# Mutating an antibody Fv against a FeoA-like protein

The starting design was an antibody Fv that sat with its light chain (LC) against a helix and a strand of the target, and its heavy chain (HC) over neighbouring strands and a loop. The target was a ferrous iron transporter FeoA-like domain-containing protein from Alphaproteobacteria. All structures and binding effects here were predicted by computation, and none was measured experimentally.

Target sequence: MTLDQLPLGTLARIDSVDWPALVPEEAQRLRALGLDEGAHIRLAYRGVFLARDPLAVEIGRMTVALRRVHARAMHVTPVGDDIADQSLTDVRV

Starting design: VH: EVQLVESGGGLVQPGGSLRLSCAASGFTFSSYPMNWVRQAPGKGLEWVSWISDDGSVTYYADSVKGRFTISRDNAKNSLSLQMNSLRDEDTAVYYCARALQDEDGIALDVWGQGTTVTVSS VL: DIQMTQSPSSVSASVGDRVTITCRASQGVVRFLAWYQQKPGKAPKFLIYAADVLASGVPSRFSGSGSGTDFTLTISSLQPEDFATYYCLQHFIIPWTFGGGTKVEIK

The predicted pose of the binder on its target:
């Protein structure tokens, strides 16, 4: 699934990022933050208006704003069991 | 008319506590994230805290983390900031602000008039 | 944390002048950059978000530009009501951080 489809509060691993689909300067910035293959991330917030934009993503100790176009380029797999209503302990890398 | 009104400011000694309130009207309060922003006398603006629309997610500036607690009561259209262990550097005008978040970006689109907190021995 | 550096810190200008204010981020913020106007004793007023999108009701003499690290706010023809302090704010990474402000004064 892509990151924009991830349930709110769900911890996931980034499996791949479609870097060619993104504006090069934006891709470089996101990659420099560690939003790349193997990163553990959590979807912390999604707007409730028509476009569901922007998203807030937690990576390590950072919270980063993403647009929908960025999130759709990130392919993720949820970590562990279904966690939509569960609290997760901090596990990274 | 969209409106935010802060209250609860005052004079307090270092180490003391104070609770700020923000009353919202003229919009669906439960649909918007909310913020506190402060401004020390003669200084610039400083972001303090953010709370999600349903109250489940909060973020804080490092300078207040562990001492301040943002909360909301969507049934009462009320935002709060509990301030504990107050310090001289917490002296400021405190604004509540509504977050606009749409396809284009993020902004603080509606602000209250501010309430003044003075921390002095 | 991302530091936002505004320049100039102040500018003296006359009605009708073109005024340009810059905001530089220590690290790229993509386009998560907003501008606010503040008059003495008043709350800030929202002007621009997403670097260049004007808020509803903001006069067209205001414009924003930039992405990444370098942003500008331009007032094409300064009016009496535009004498104020202007702040940028980045919304890309928590904590959200303001620039130090730029005061636009009557010459």
């Amino acid at each position: 699934m892509t990151l924009d489809q991830l349930p709110l509060g769900t911890l996931a691993r980034i499996d791949s990022v479609d870097w060619p689909a993104l504006v090069p300067e934006e891709a470089q910035r996101l990659r420099a933050l560690g939003l790349d293959e193997g990163a553990h991330i959590r979807l912390a917030y999604r707007g409730v208006f028509l476009a569901r934009d922007p998203l807030a993503v937690e990576i390590g100790r950072m919270t980063v704003a993403l647009r929908r176009v960025h999130a759709r380029a990130m392919h993720v797999t949820p970590v562990g069991d279904d966690i939509a209503d569960q609290s997760l302990t901090d596990v990274r890398v | 008319e969209v409106q935010l009104v802060e209250s609860g400011g005052g004079l307090v000694q270092p180490g003391g506590s104070l609770r700020l309130s923000c009353a919202a009207s003229g919009f669906t309060f439960s649909s918007y994230p909310m913020n506190w922003v402060r401004q020390a006398p003669g200084k610039g603006l400083e972001w303090v805290s953010w709370i999600s629309d349903d109250g489940s997610v909060t973020y804080y500036a490092d300078s207040v983390k562990g001492r301040f607690t943002i909360s909301r009561d969507n049934a009462k259209n009320s935002l709060s900031l509990q301030m504990n262990s107050l310090r001289d550097e917490d002296t400021a005008v405190y604004y509540c602000a509504r977050a606009l978040q749409d396809e284009d970006g993020i902004a603080l689109d509606v602000w209250g008039q501010g309430t003044t907190v003075t921390v002095s021995s | 944390d991302i530091q936002m550096t505004q320049s100039p810190s102040s500018v003296s200008a006359s009605v009708g002048d073109r005024v340009t204010i810059t905001c530089r981020a220590s690290q790229g913020v993509v386009r998560f950059l907003a501008w606010y106007q503040q008059k003495p004793g008043k709350a800030p007023k929202f002007l621009i978000y997403a670097a260049d999108v004007l808020a509803s009701g903001v006069p067209s003499r205001f414009s924003g530009s930039g992405s990444g690290t370098d942003f500008t706010l331009t007032i094409s023809s300064l009016q009496p009501e535009d004498f104020a302090t202007y702040y940028c704010l980045q919304h890309f990474i928590i904590p959200w951080t303001f620039g130090g402000g730029t005061k636009v004064e009557i010459k």

Numbering is sequential along each chain, and antibody residues are marked HC or LC.

In CDR-L3, LC Phe92 and LC Ile94 made main-chain hydrogen bonds with target Ala65 and Thr63, respectively. In CDR-L1, LC Gln27 and the backbone of LC Gly28 hydrogen-bonded to target Arg29, while LC Phe32 lay on the strand and adjoining loops. HC Pro33, Trp50 and Ser52 gathered around target Tyr45, HC Tyr32 met target Phe49, and HC Ile106 rested on target Pro54.

## LC I93Q

The first candidate, LC I93Q, gave a large predicted loss against the starting design. LC Ile93 had rested on target Leu33 and Val64, and with glutamine the complex could not be modelled with confidence. A polar amide was probably a poor partner for those two aliphatic side chains.

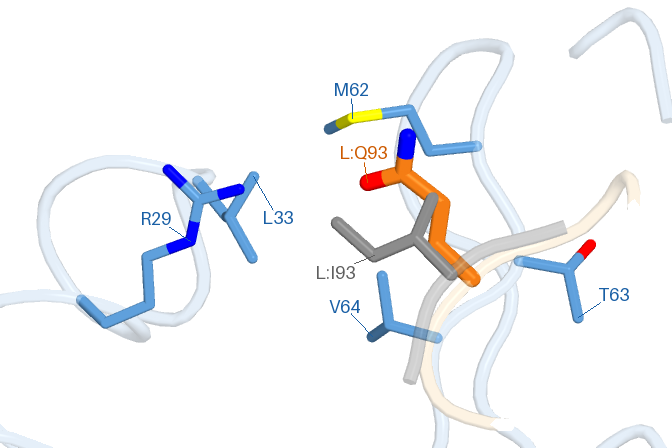
LC I93Q near target Leu33, Thr63 and Val64, with the old side chain in gray, the new one in orange and target residues in blue. Dashes in these pictures mark polar contacts in a single prediction; some don't hold up in repeat predictions, and the text doesn't count them.

## LC F32I

A large predicted loss also followed LC F32I. The phenyl ring had covered target Pro54, Ala65, Leu66 and Arg67, whereas the mutant had no reliable placement. Isoleucine is hydrophobic too, so the ring's shape and reach probably mattered.

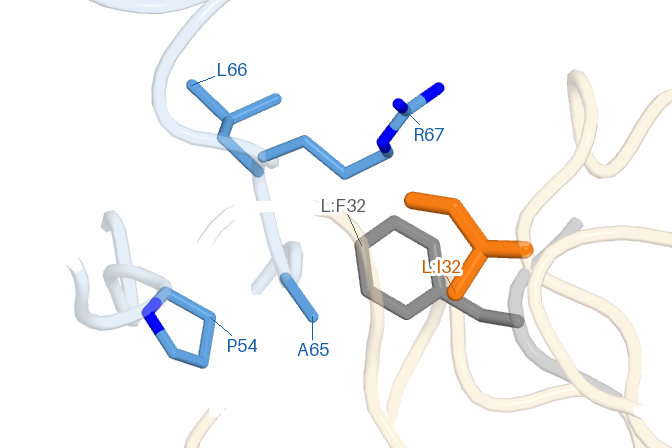
LC F32I beside target Pro54, Ala65, Leu66 and Arg67.

## LC V30L

LC V30L produced a large predicted gain and became the incumbent. Valine had contacted only target Glu26, but leucine reached Glu26, Arg29 and Leu30 along the target helix. The extra carbon plausibly let it bury more nonpolar surface, against both the target leucine and the aliphatic stems of the charged residues.

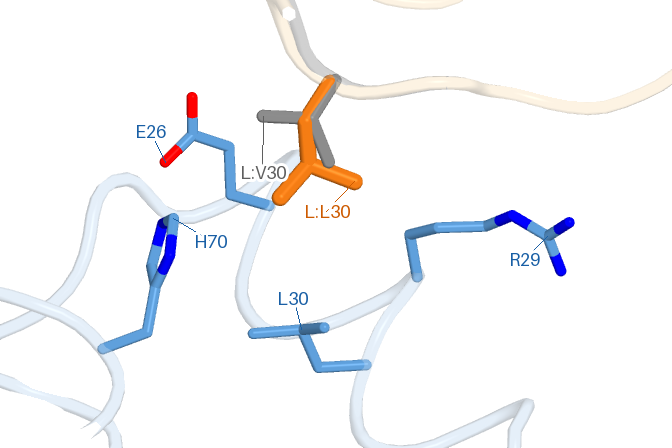
LC V30L with target Glu26, Arg29, Leu30 and His70.

## LC F32V

Made on the new incumbent, LC F32V brought a large predicted loss. Valine held none of the ring's contacts with target Pro54 and Ala65 through Arg67. LC Leu30 also lost target Leu30, and LC Phe92 lost target Arg29, suggesting that the ring had helped seat its neighbours.

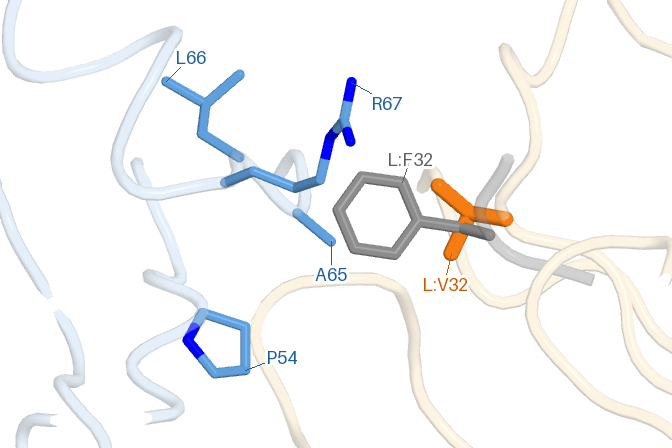
LC F32V near target Pro54, Ala65, Leu66 and Arg67.

## LC L30R/I93Y

The double mutation LC L30R/I93Y was a large predicted loss. LC Leu30 had lain along the helix and LC Ile93 against target Leu33 and Val64, but this candidate had no dependable binding mode. Arginine may have put a positive charge too near target Arg29, and tyrosine may have been too bulky, though the two effects could not be separated.

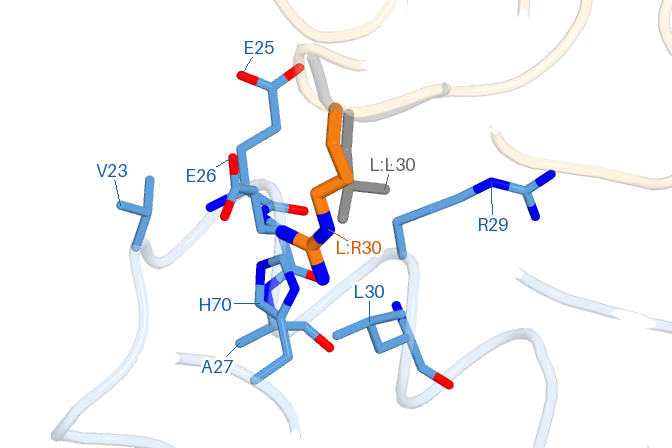
LC L30R, laid onto the earlier design's pose, with target Glu26, Arg29 and Leu30 among the residues drawn.

## HC Y59L / LC I94Q

Combining HC Y59L with LC I94Q led to a predicted loss. HC Tyr59 had hydrogen-bonded to target Glu58 and leaned on target Thr63; leucine, lacking the hydroxyl and the reach, only grazed the threonine. LC Gln94 kept both the main-chain bond and the packing that isoleucine had made with target Thr63. The contacts pointed toward the HC mutation as the cause, but it was not tested alone.

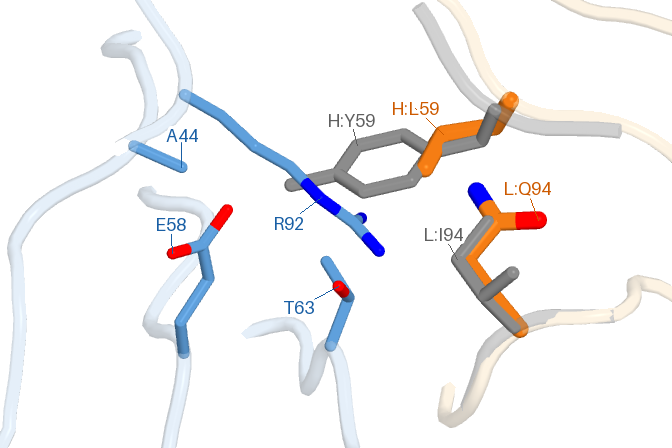
HC Y59L / LC I94Q with target Ala44, Glu58, Thr63 and Arg92.

## HC S31F

With HC S31F, the predicted loss was large. This CDR-H1 serine had made no consistent contact with the target, yet phenylalanine left the Fv's position uncertain. Lost contacts did not explain the result, although a large ring might have crowded the edge of the interface.

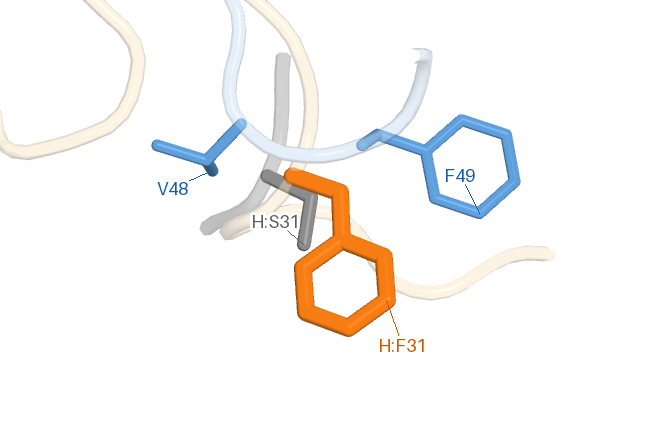
HC S31F beside target Val48 and Phe49.

## HC D104P

HC D104P, in CDR-H3, likewise came out as a large predicted loss. The aspartate had just brushed target Arg67, while proline made no lasting contact and LC Leu30 came away from target Leu30. Removing a negative charge near the arginine may have contributed, as may proline's restriction of the loop backbone.

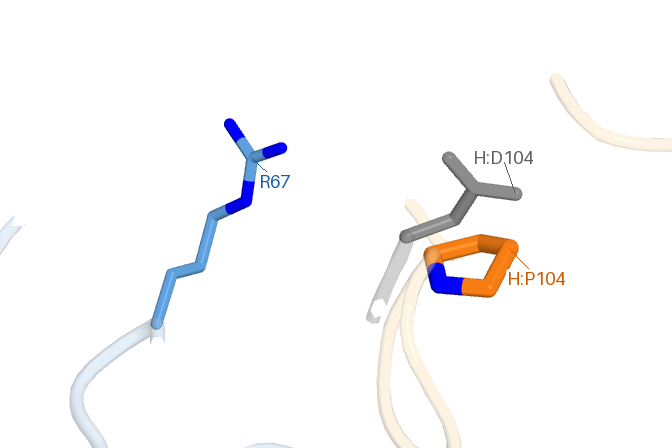
HC D104P and target Arg67.

## HC V57L/Q101Y

HC V57L/Q101Y yielded a predicted gain, and both mutations joined LC V30L in the incumbent. HC Leu57 settled against target Ala44, which valine had scarcely reached. HC Gln101 had skimmed target Tyr45, Asp53 and Pro54, whereas the tyrosine packed against target Tyr45 and Pro54, two rings that make natural partners for an aromatic side chain. HC Tyr59 also acquired a hydrogen bond to target Thr63. Both larger side chains seemed to fill loose space, and neither could be credited alone.

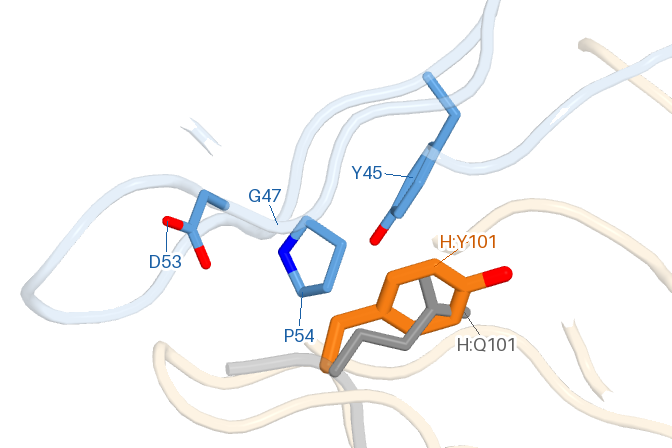
HC Q101Y with target Tyr45, Gly47, Asp53 and Pro54.

## HC Y101D / LC I94F

Against that incumbent, HC Y101D / LC I94F showed a large predicted loss. HC Asp101 kept target Pro54 and met target Gly47, but gave up target Tyr45. LC Phe94 preserved the main-chain bond and packing with target Thr63. Trading aromatic packing for a carboxylate near target Asp53 was a plausible cause, though a cost from the phenylalanine could not be excluded.

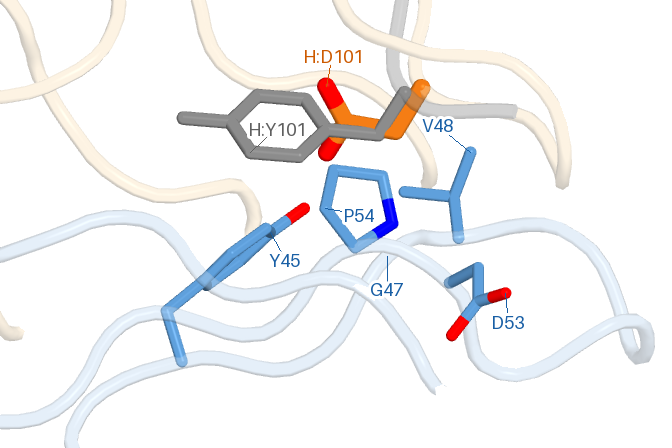
HC Y101D among target Tyr45, Gly47, Val48, Asp53 and Pro54.

## LC R31K

LC R31K resulted in a large predicted loss. In the incumbent, the arginine made only glancing contact with target Glu26. Lysine found no steady partner, the Fv shifted on the target, and LC Phe32 lost target Pro54. The charge was unchanged, and the arginine's slight contact did not explain why the pose moved.

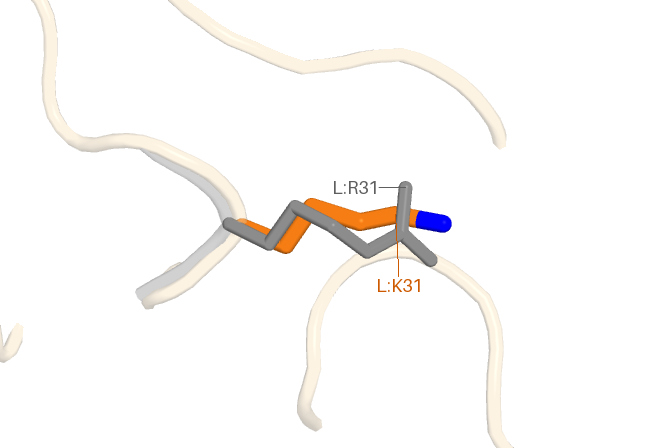
LC R31K, with the old binder laid onto the new pose and no target residue close enough to be drawn.

## LC F32M

The candidate carrying LC F32M registered a predicted loss. Methionine retained target Pro54 but not Ala65, Leu66 or Arg67, and LC Leu30 again lost target Leu30. A long, flexible hydrophobic chain apparently replaced only part of the ring's flat surface.

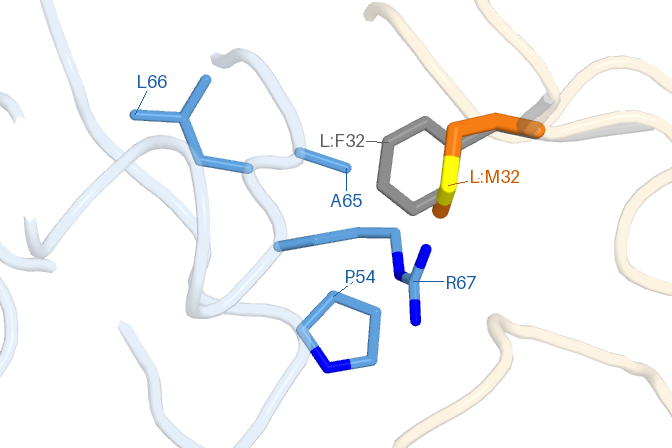
LC F32M with target Pro54, Ala65, Leu66 and Arg67.

## LC F32W

For LC F32W, the prediction was a large loss. Where phenylalanine had spanned target Pro54 and Ala65 through Arg67, tryptophan gave no trustworthy model of the complex. Taken with isoleucine, valine and methionine, this suggested a site that suited a flat ring but had too little room for an indole.

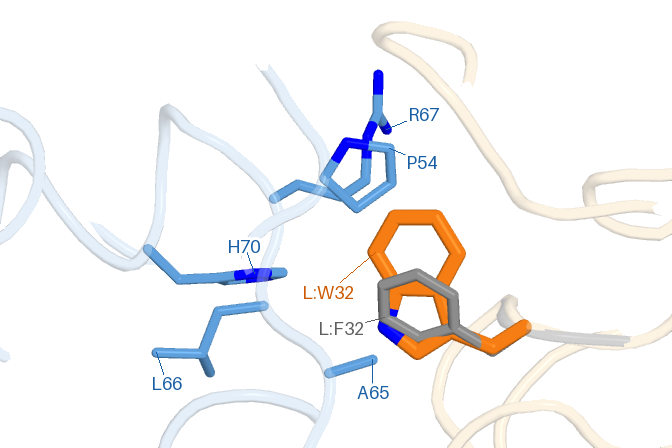
LC F32W, laid onto the earlier design's pose, near target Pro54, Ala65, Leu66, Arg67 and His70.

## HC Y101E / LC F92L

Together, HC Y101E and LC F92L caused a large predicted loss. HC Tyr101 had lain on target Tyr45 and Pro54, and LC Phe92 had bridged the target's helix (Arg29, Leu30, Leu33) and strand (Val64, Ala65). With both rings gone, no convincing arrangement emerged. Either the added negative charge or leucine's smaller surface could have been responsible, or both.

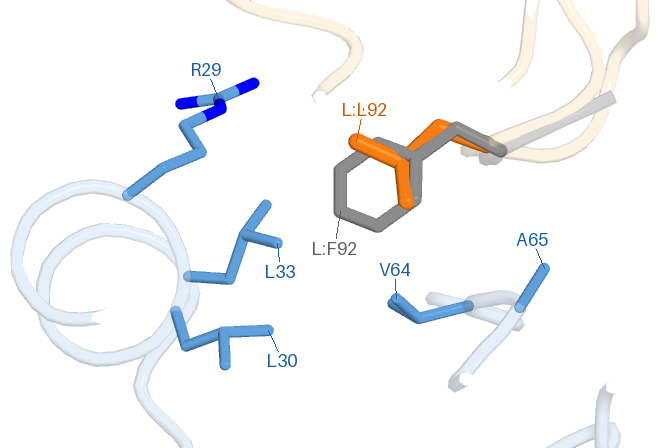
LC F92L with target Arg29, Leu30, Leu33, Val64 and Ala65.

## HC D102A / LC I94H

HC D102A / LC I94H gave a large predicted loss, leaving the incumbent in place. HC Asp102 had lightly touched target Asp53 and Pro54, and LC Ile94 had engaged target Thr63 through both backbone and side chain. The mutant could not be placed confidently, and the earlier contacts did not show why. The aspartate may have helped shape CDR-H3, or histidine may have fitted poorly beside the strand.

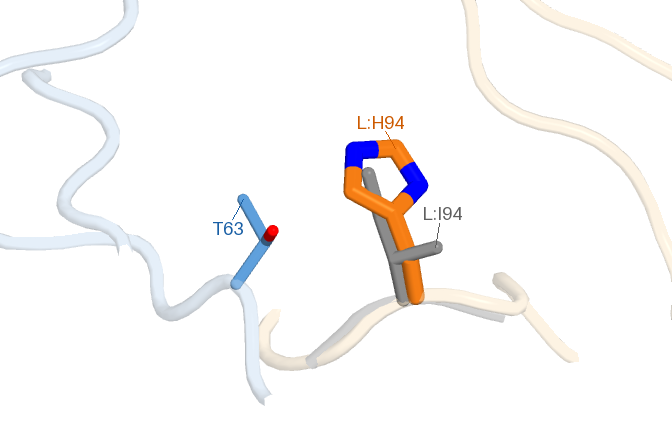
LC I94H, laid onto the earlier design's pose, beside target Thr63.

## The final design: HC V57L/Q101Y with LC V30L

The best design overall carried HC V57L/Q101Y and LC V30L. It showed a large predicted gain over the start and had a confidently modelled interface.

Final design: VH: EVQLVESGGGLVQPGGSLRLSCAASGFTFSSYPMNWVRQAPGKGLEWVSWISDDGSLTYYADSVKGRFTISRDNAKNSLSLQMNSLRDEDTAVYYCARALYDEDGIALDVWGQGTTVTVSS VL: DIQMTQSPSSVSASVGDRVTITCRASQGVLRFLAWYQQKPGKAPKFLIYAADVLASGVPSRFSGSGSGTDFTLTISSLQPEDFATYYCLQHFIIPWTFGGGTKVEIK

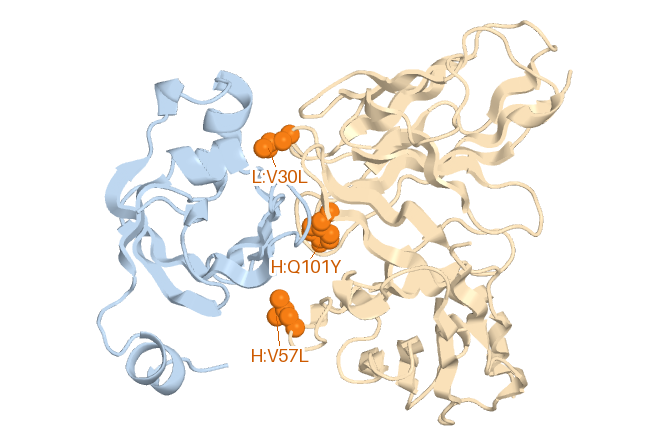
The whole final complex, with the target in pale blue, the binder in pale orange and the side chains of HC Leu57, HC Tyr101 and LC Leu30 as orange spheres.

The predictions favored a closely fitted hydrophobic LC surface across the target's helix and strand. That meant leucine at LC 30 to reach along the helix, phenylalanine at LC 32 over all four alternatives tried, and an aliphatic side chain at LC 93 against target Leu33 and Val64. LC Phe92 and LC Ile94 supplied packing and the main-chain bonds to the strand, although they were mutated only alongside other positions, so their side-chain preferences were less certain.

On the HC side, also judging from paired mutations, the predictions favored leucine at HC 57 against target Ala44, tyrosine at HC 59 to hydrogen-bond with target Glu58 and Thr63, and an aromatic ring at HC 101 against target Tyr45 and Pro54. They disfavored candidates with an acid at HC 101 or with polar or charged residues in the hydrophobic LC patch. They also cautioned against treating lightly engaged positions as free to change, since phenylalanine at HC 31, proline at HC 104 and even lysine at LC 31 each brought a large predicted loss. The favored changes were modest enlargements of side chains already touching the target, with the existing aromatic contacts and hydrogen bonds left intact.